Researcher: The target is the transposon-transfer assisting protein from Bacillota: MMDLAMNFDADECLVTAMFDKGNRNDTMEAIDHIIPFLKGDADMIGLVCNTIRKLFCMSDEGYEVFLMDLEEYKMELEEEEEE

The starting minibinder is: SEKEELRRRLERLANGFRNAAILLASRLDPGLDPKEFERIISDPKTTQEEVDKLADKIVKNAKDPEKSKKIYLFIINIHRLALKWKRAFERSMQ

Co-folded model of the target and the binder:
């Protein structure tokens, strides 16, 4: 049973929400692009790599379900912007 | 409190992405003042146009300035997004 994708911790959820591109593969690619610039920061590298690993282990359909849970985070995080 | 813990997580993430931005900028422009750079990119009053112009200065001597600028702006905008979300939560707690 592959339930590992559903066990994102709070930091991993935030990273995924920040980098989300609407689908699993593009989100993984976006996160992967930042890794070379985290050199010397083991905590950030560990967080980003674990996030990518968990995204890799889920299906595209699983990601869509995960985004429903992330939408709650995004709504709290994205206050209405004043213009 | 849940919101205070979320604010702290966003602050830690923003700091990590700021350090990534400084690392990239310093490698592209060795004469960069890291403290002045940090002040500019983290300031909510800094416009996207100002960030874009700063990127042009930093990447002007890069081997592939167009590619370097895309990566640079992406990292900066992630850092600024984390700060924007952190500030939104700070406002909602006031």
């Amino acid at each position: 049973m592959m339930d590992l994708a559903m066990n994102f911790d709070a930091d991993e959820c935030l990273v995924t929400a920040m980098f989300d591109k609407g689908n699993r593969n593009d989100t993984m690619e976006a996160i992967d692009h930042i890794i070379p610039f985290l050199k010397g920061d083991a905590d950030m590298i560990g967080l980003v790599c674990n996030t990518i690993r968990k995204l890799f282990c889920m299906s595209d359909e699983g990601y869509e379900v995960f985004l429903m849970d992330l939408e709650e985070y995004k709504m709290e995080l994205e206050e209405e912007e004043e213009e | 409190s849940e919101k205070e813990e979320l604010r702290r997580r966003l602050e830690r993430l923003a700091n990590g992405f700021r350090n990534a931005a400084i690392l990239l900028a310093s490698r592209l422009d060795p004469g960069l003042d890291p403290k002045e750079f940090e002040r500019i990119i983290s300031d909510p009053k800094t416009t996207q146009e100002e960030v874009d112009k700063l990127a042009d200065k930093i990447v002007k001597n890069a081997k592939d300035p167009e590619k370097s600028k895309k990566i640079y702006l992406f990292i900066i905008n992630i850092h600024r997004l984390a700060l924007k979300w952190k500030r939104a939560f700070e406002r909602s707690m006031q």

Modeller: All structures and outcomes here are computed rather than measured, so real binding may differ.

Researcher: The first step pairs I78T with L81I. Binder I78 rests against target F19, and binder L81 against target M18. Does the pair leave binding unchanged?

Modeller: No, predicted binding falls sharply, and the starting design remains the current lead. No reliable bound arrangement emerges. Threonine's hydroxyl may suit this greasy patch poorly, but the two effects can't be separated.

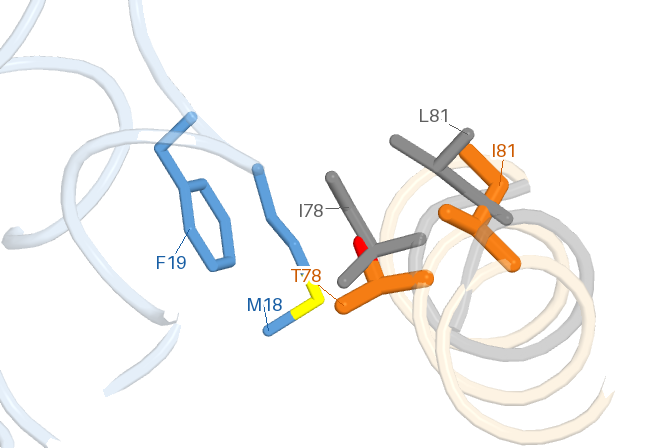
I78T and L81I near target M18 and F19, with old side chains gray, new ones orange and target residues blue. Here and below, any dashes link polar atoms that lie close in one sampled model; the description keeps to bonds found in a majority of the models.

Researcher: Binder I75 touches target I34 and F37. How would a version differing only by I75Q compare?

Modeller: Its expected affinity is far lower, and the complex can't be placed with confidence. Glutamine probably brings an amide into a nonpolar spot with no hydrogen-bond partner.

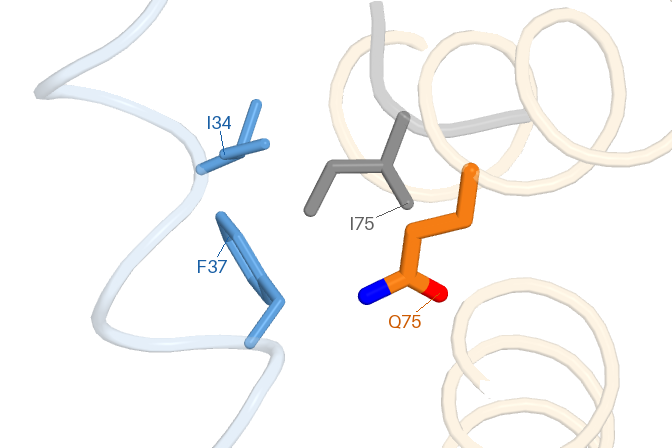
I75Q beside target I34 and F37.

Researcher: Binder L13 meets target L14, M18 and M44, while binder I78 meets target F19. Do L13W and I78L together reduce affinity?

Modeller: Yes, predicted affinity drops steeply, leaving no dependable structure. Tryptophan may be too bulky for the leucine's space, though I78L could contribute.

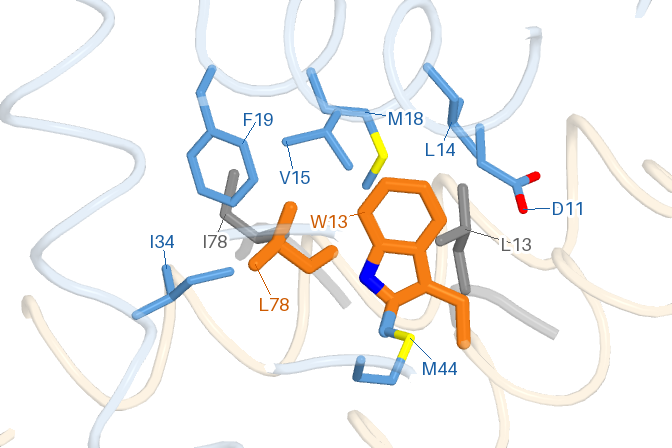
L13W and I78L with target L14, M18, F19 and M44.

Researcher: Binder R27 has no steady target contact, and binder F74 lies against target F19 and A30. Is R27I with F74D likely to be harmful?

Modeller: No, it is predicted to help, and this becomes the current lead. Binder I27 reaches target F37, and binder D74 forms a salt bridge with target K21. Elsewhere, binder K3 pairs with target E80. Added hydrophobic contact, charge pairing or both could explain the gain.

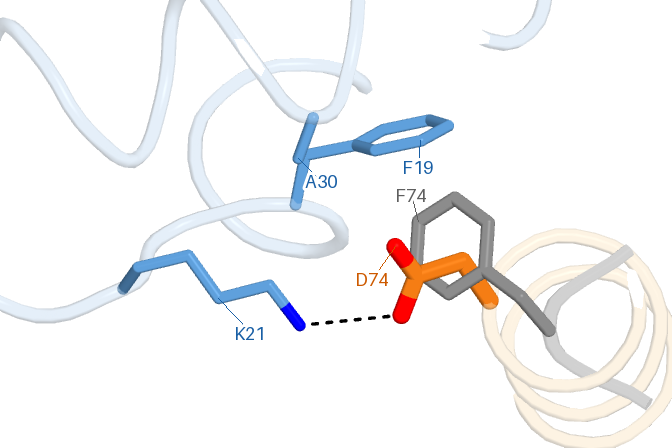
F74D with target F19, K21 and A30.

Researcher: Binder A88 sits against target E80 and E81. Does A88G leave binding unchanged?

Modeller: No, modelled binding goes up, and A88G is carried forward. Glycine only grazes those glutamates, while binder W85 gains contact with target E78. Removing the methyl may let the helix settle better, despite glycine's usual cost to helical stability.

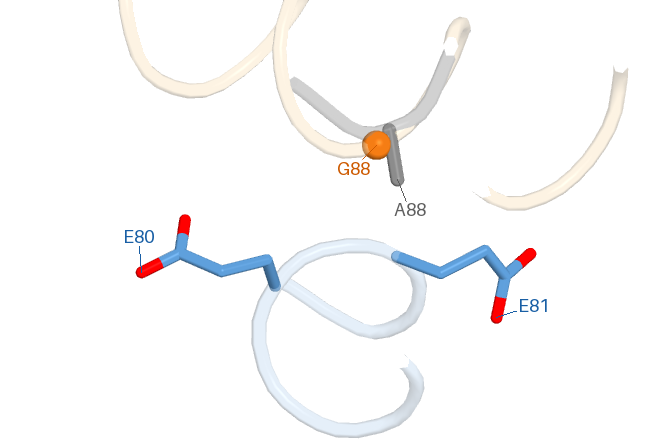
A88G beside target E80 and E81.

Researcher: Imagine the current lead with just L13V, changing the leucine that touches target L14, M18 and M44. How does affinity compare?

Modeller: It is predicted to be much lower. Of those partners, valine keeps only M18, probably because it is too short to span the patch. A new salt bridge from binder R12 to target D11 apparently can't compensate.

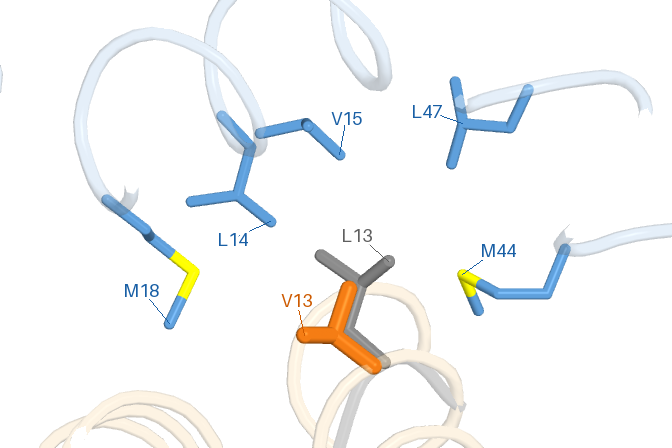
L13V among target L14, M18 and M44.

Researcher: Binder G16 skims target L38, D41 and M44, and binder A20 touches target F37. Do G16V and A20I reduce affinity?

Modeller: Yes, computed affinity decreases greatly. Binder V16 meets target M44 and binder I20 meets target F37, but binder F17 loses the methionine, and binder L23 and I27 lose the phenylalanine. One or both larger side chains may hold their neighbours away from the target.

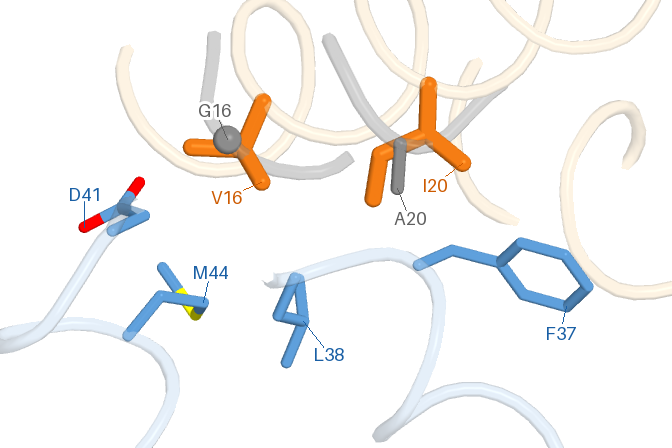
G16V and A20I with target F37, L38, D41 and M44.

Researcher: Binder L10 leans on target L14. Is L10I likely to be harmful?

Modeller: Yes, predicted binding weakens. Isoleucine still touches target L14, but binder R9 loses that contact, while binder L13 picks up target V15. Branching nearer the backbone may disturb the local fit.

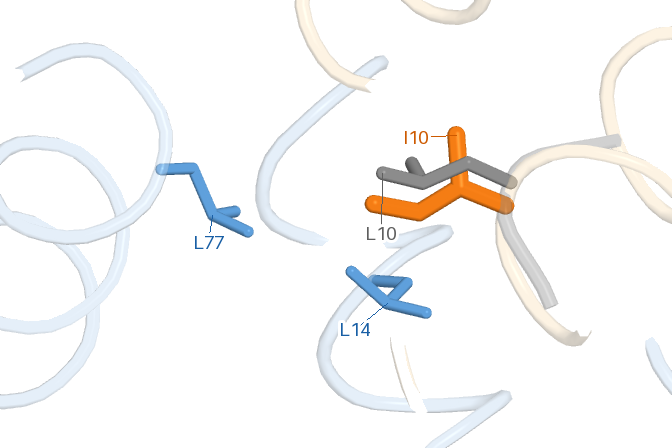
L10I near target L14 and L77.

Researcher: This step combines L13E and I71K. Binder L13 contacts target L14, M18 and M44, and binder I71 contacts target H33 and F37. Is binding unchanged?

Modeller: No, it is expected to fall a long way, and no trustworthy bound structure results. Burying glutamate among hydrophobic residues is a plausible cause, though the lysine may also cost something.

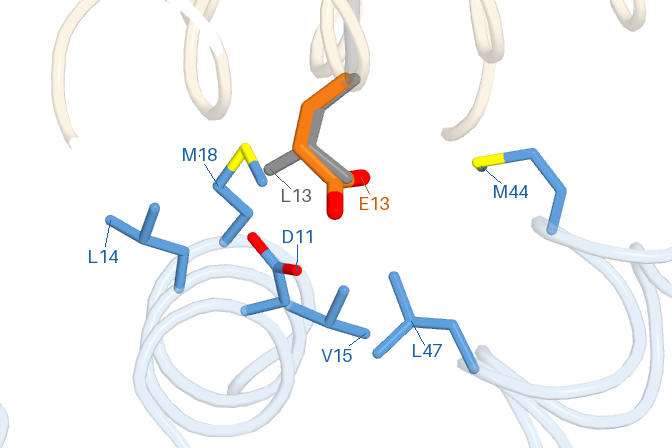
L13E, laid onto the earlier design's pose, with target L14, M18 and M44.

Researcher: Binder L81 touches target M18. How would a version with only L81Y compare?

Modeller: Its predicted affinity is lower. Tyrosine finds no lasting target contact, binder L13 loses target M18, and binder F17 loses target I34. The ring probably fits poorly and shifts the surrounding interface.

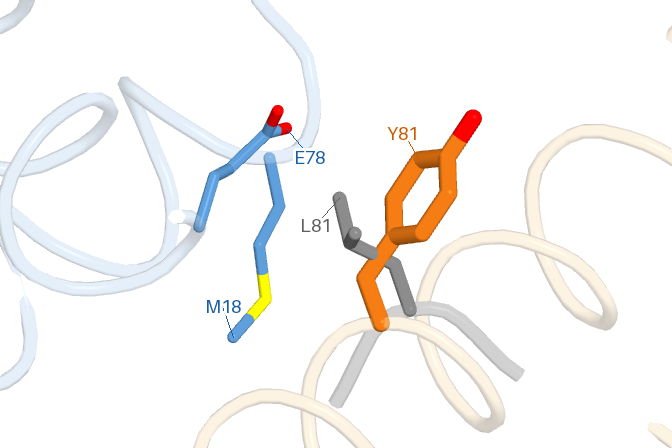
L81Y near target M18 and E78.

Researcher: Binder A82 now just brushes target M18, and binder K84 lies along target E81. Do A82L and K84Q reduce affinity?

Modeller: Yes, modelled affinity decreases. Binder L82 presses against target M18, and binder Q84 hydrogen-bonds to target E81. However, binder L13 loses target M18 and M44, and binder W85 loses target K74. Crowding by leucine or removal of a positive charge near the glutamate could be responsible.

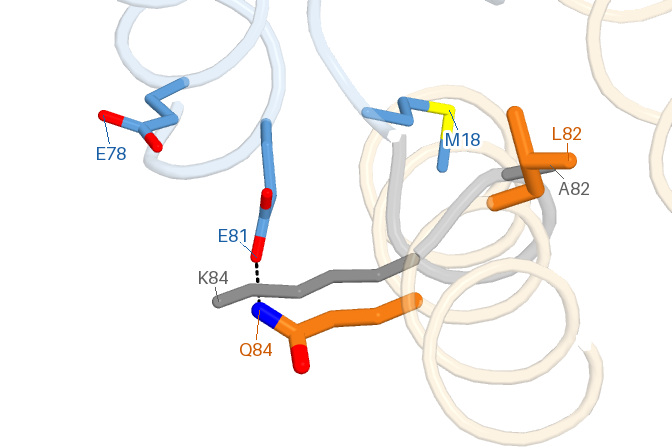
A82L and K84Q with target M18, E78 and E81.

Researcher: In the current lead, binder I78 touches target M18 and F19. Is I78A likely to be harmful?

Modeller: No, it is predicted to be beneficial, and it joins the current lead. Alanine keeps both partners, while binder F17, D74 and W85 gain target M18, F19 and L14, respectively. A smaller side chain here seems to let its neighbours approach more closely.

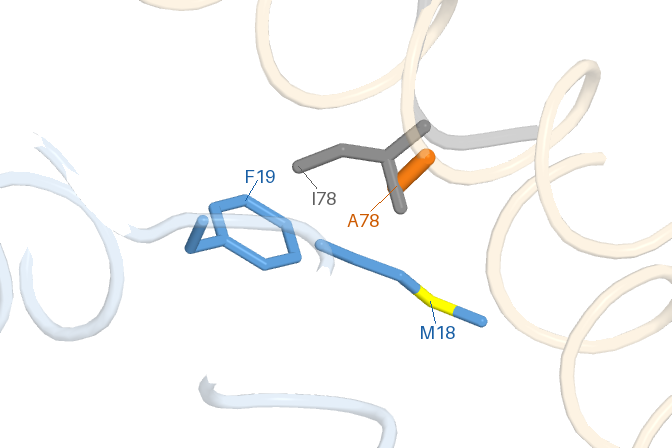
I78A beside target M18 and F19.

Researcher: Binder I71 rests on target H33 and F37. Does I71T leave binding unchanged?

Modeller: Yes, predicted binding is about the same, and the current lead keeps I71. Threonine touches the same residues, perhaps because it shares isoleucine's branched shape.

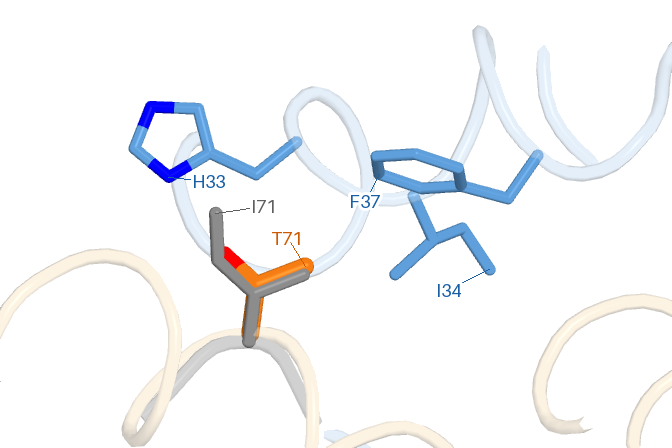
I71T with target H33, I34 and F37.

Researcher: Binder A20 and L24 both touch target F37. Imagine adding A20K and L24T. How does affinity compare?

Modeller: It is computed to be far lower. Both new residues touch target F37, and the lysine also reaches target L38 and D41 and hydrogen-bonds to the backbone of target K39. Yet binder L23 and I27 come away from target F37, as in the variant containing A20I. That suggests bulk at binder position 20 is disruptive, although neither step isolates it.

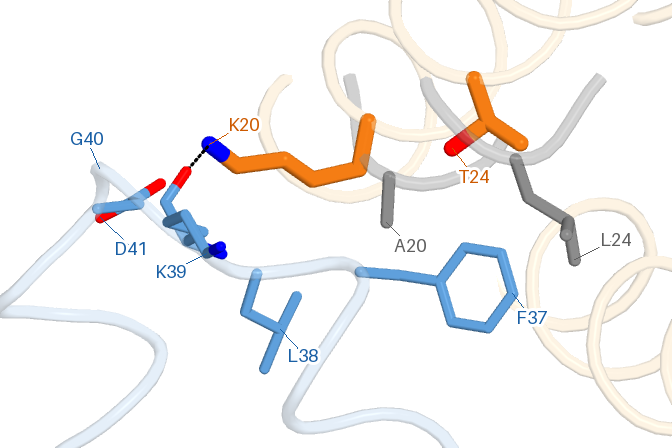
A20K and L24T with target F37, L38, K39 and D41.

Researcher: Binder F17 sits among target M18, F19, I34 and M44. Does F17E reduce affinity?

Modeller: Yes, predicted affinity plunges, and the binder's placement becomes uncertain. The substitution probably strips away hydrophobic packing and leaves a charge with nothing to balance it.

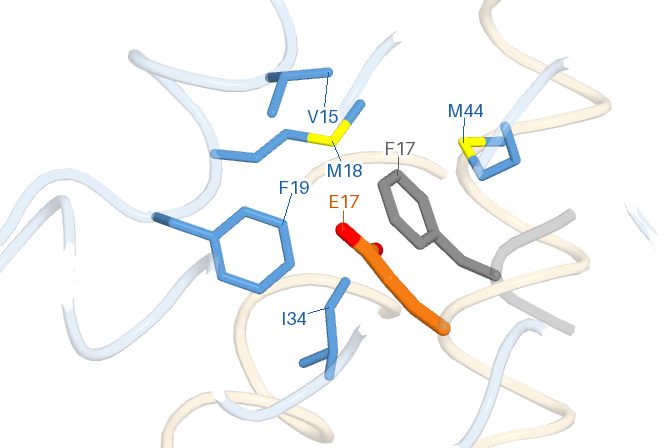
F17E among target M18, F19, I34 and M44.

Researcher: Is L81V likely to be harmful, given the leucine's contact with target M18?

Modeller: No, it is predicted to be roughly neutral, and the current lead keeps L81. Valine hardly reaches target M18, which suggests that this particular contact contributes little.

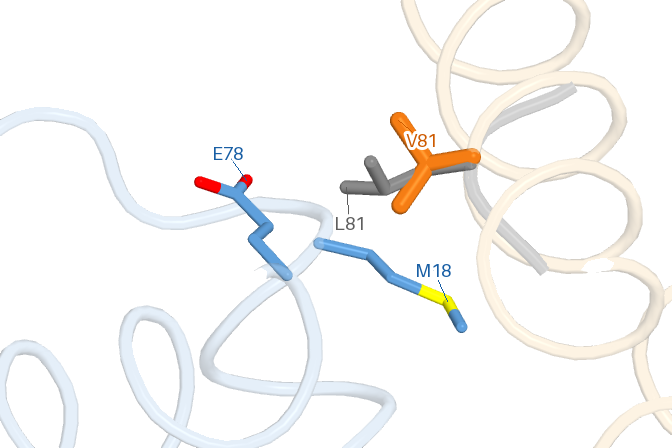
L81V near target M18 and E78.

Researcher: Which design ranks best overall?

Modeller: The one carrying R27I, F74D, I78A and A88G, which has a confidently modelled interface and is predicted to bind far better than the start: SEKEELRRRLERLANGFRNAAILLASILDPGLDPKEFERIISDPKTTQEEVDKLADKIVKNAKDPEKSKKIYLDIINAHRLALKWKRGFERSMQ

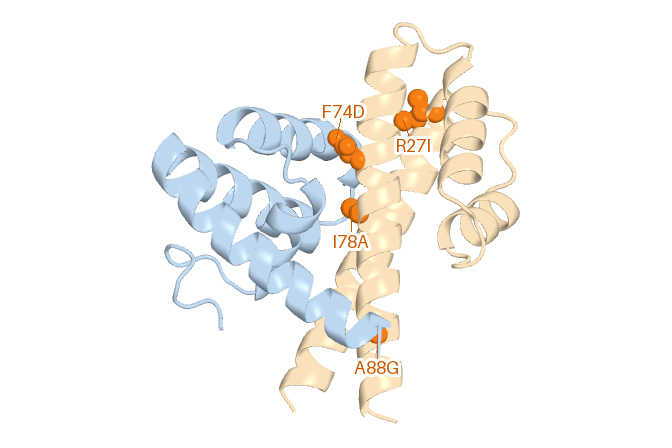
The final complex, with the target pale blue, the binder pale orange and side chains that differ from the start as orange spheres.

Researcher: What does this target want from a binder?

Modeller: The predictions favor a hydrophobic face built from the binder's first and fourth helices. Binder L13, F17 and I75 cover target L14, M18, F19, I34, F37 and M44. They appear to need, respectively, leucine's reach, a large nonpolar side chain and an aliphatic one. Binder position 10 prefers leucine to isoleucine. Binder A20, L23, L24 and I27 gather around target F37, while binder W85, never varied, spans target L14, M18, K74, L77 and E78.

Around that core, binder K3, R9, D74 and R91 pair with the oppositely charged target E80, D11, K21 and E81, respectively. The benefit of binder D74 and I27 is predicted only for the two together.

Small side chains are favored at binder positions 78 and 88, and probably at 16, 20 and 82, where the evidence comes from paired substitutions. The binder tolerates threonine at 71 and valine at 81, but tyrosine at 81 is disfavored. The predictions argue against polar or charged groups at binder positions 13, 17 and 75, against shortening binder L13, and against bulk that gains a local contact at its neighbours' expense.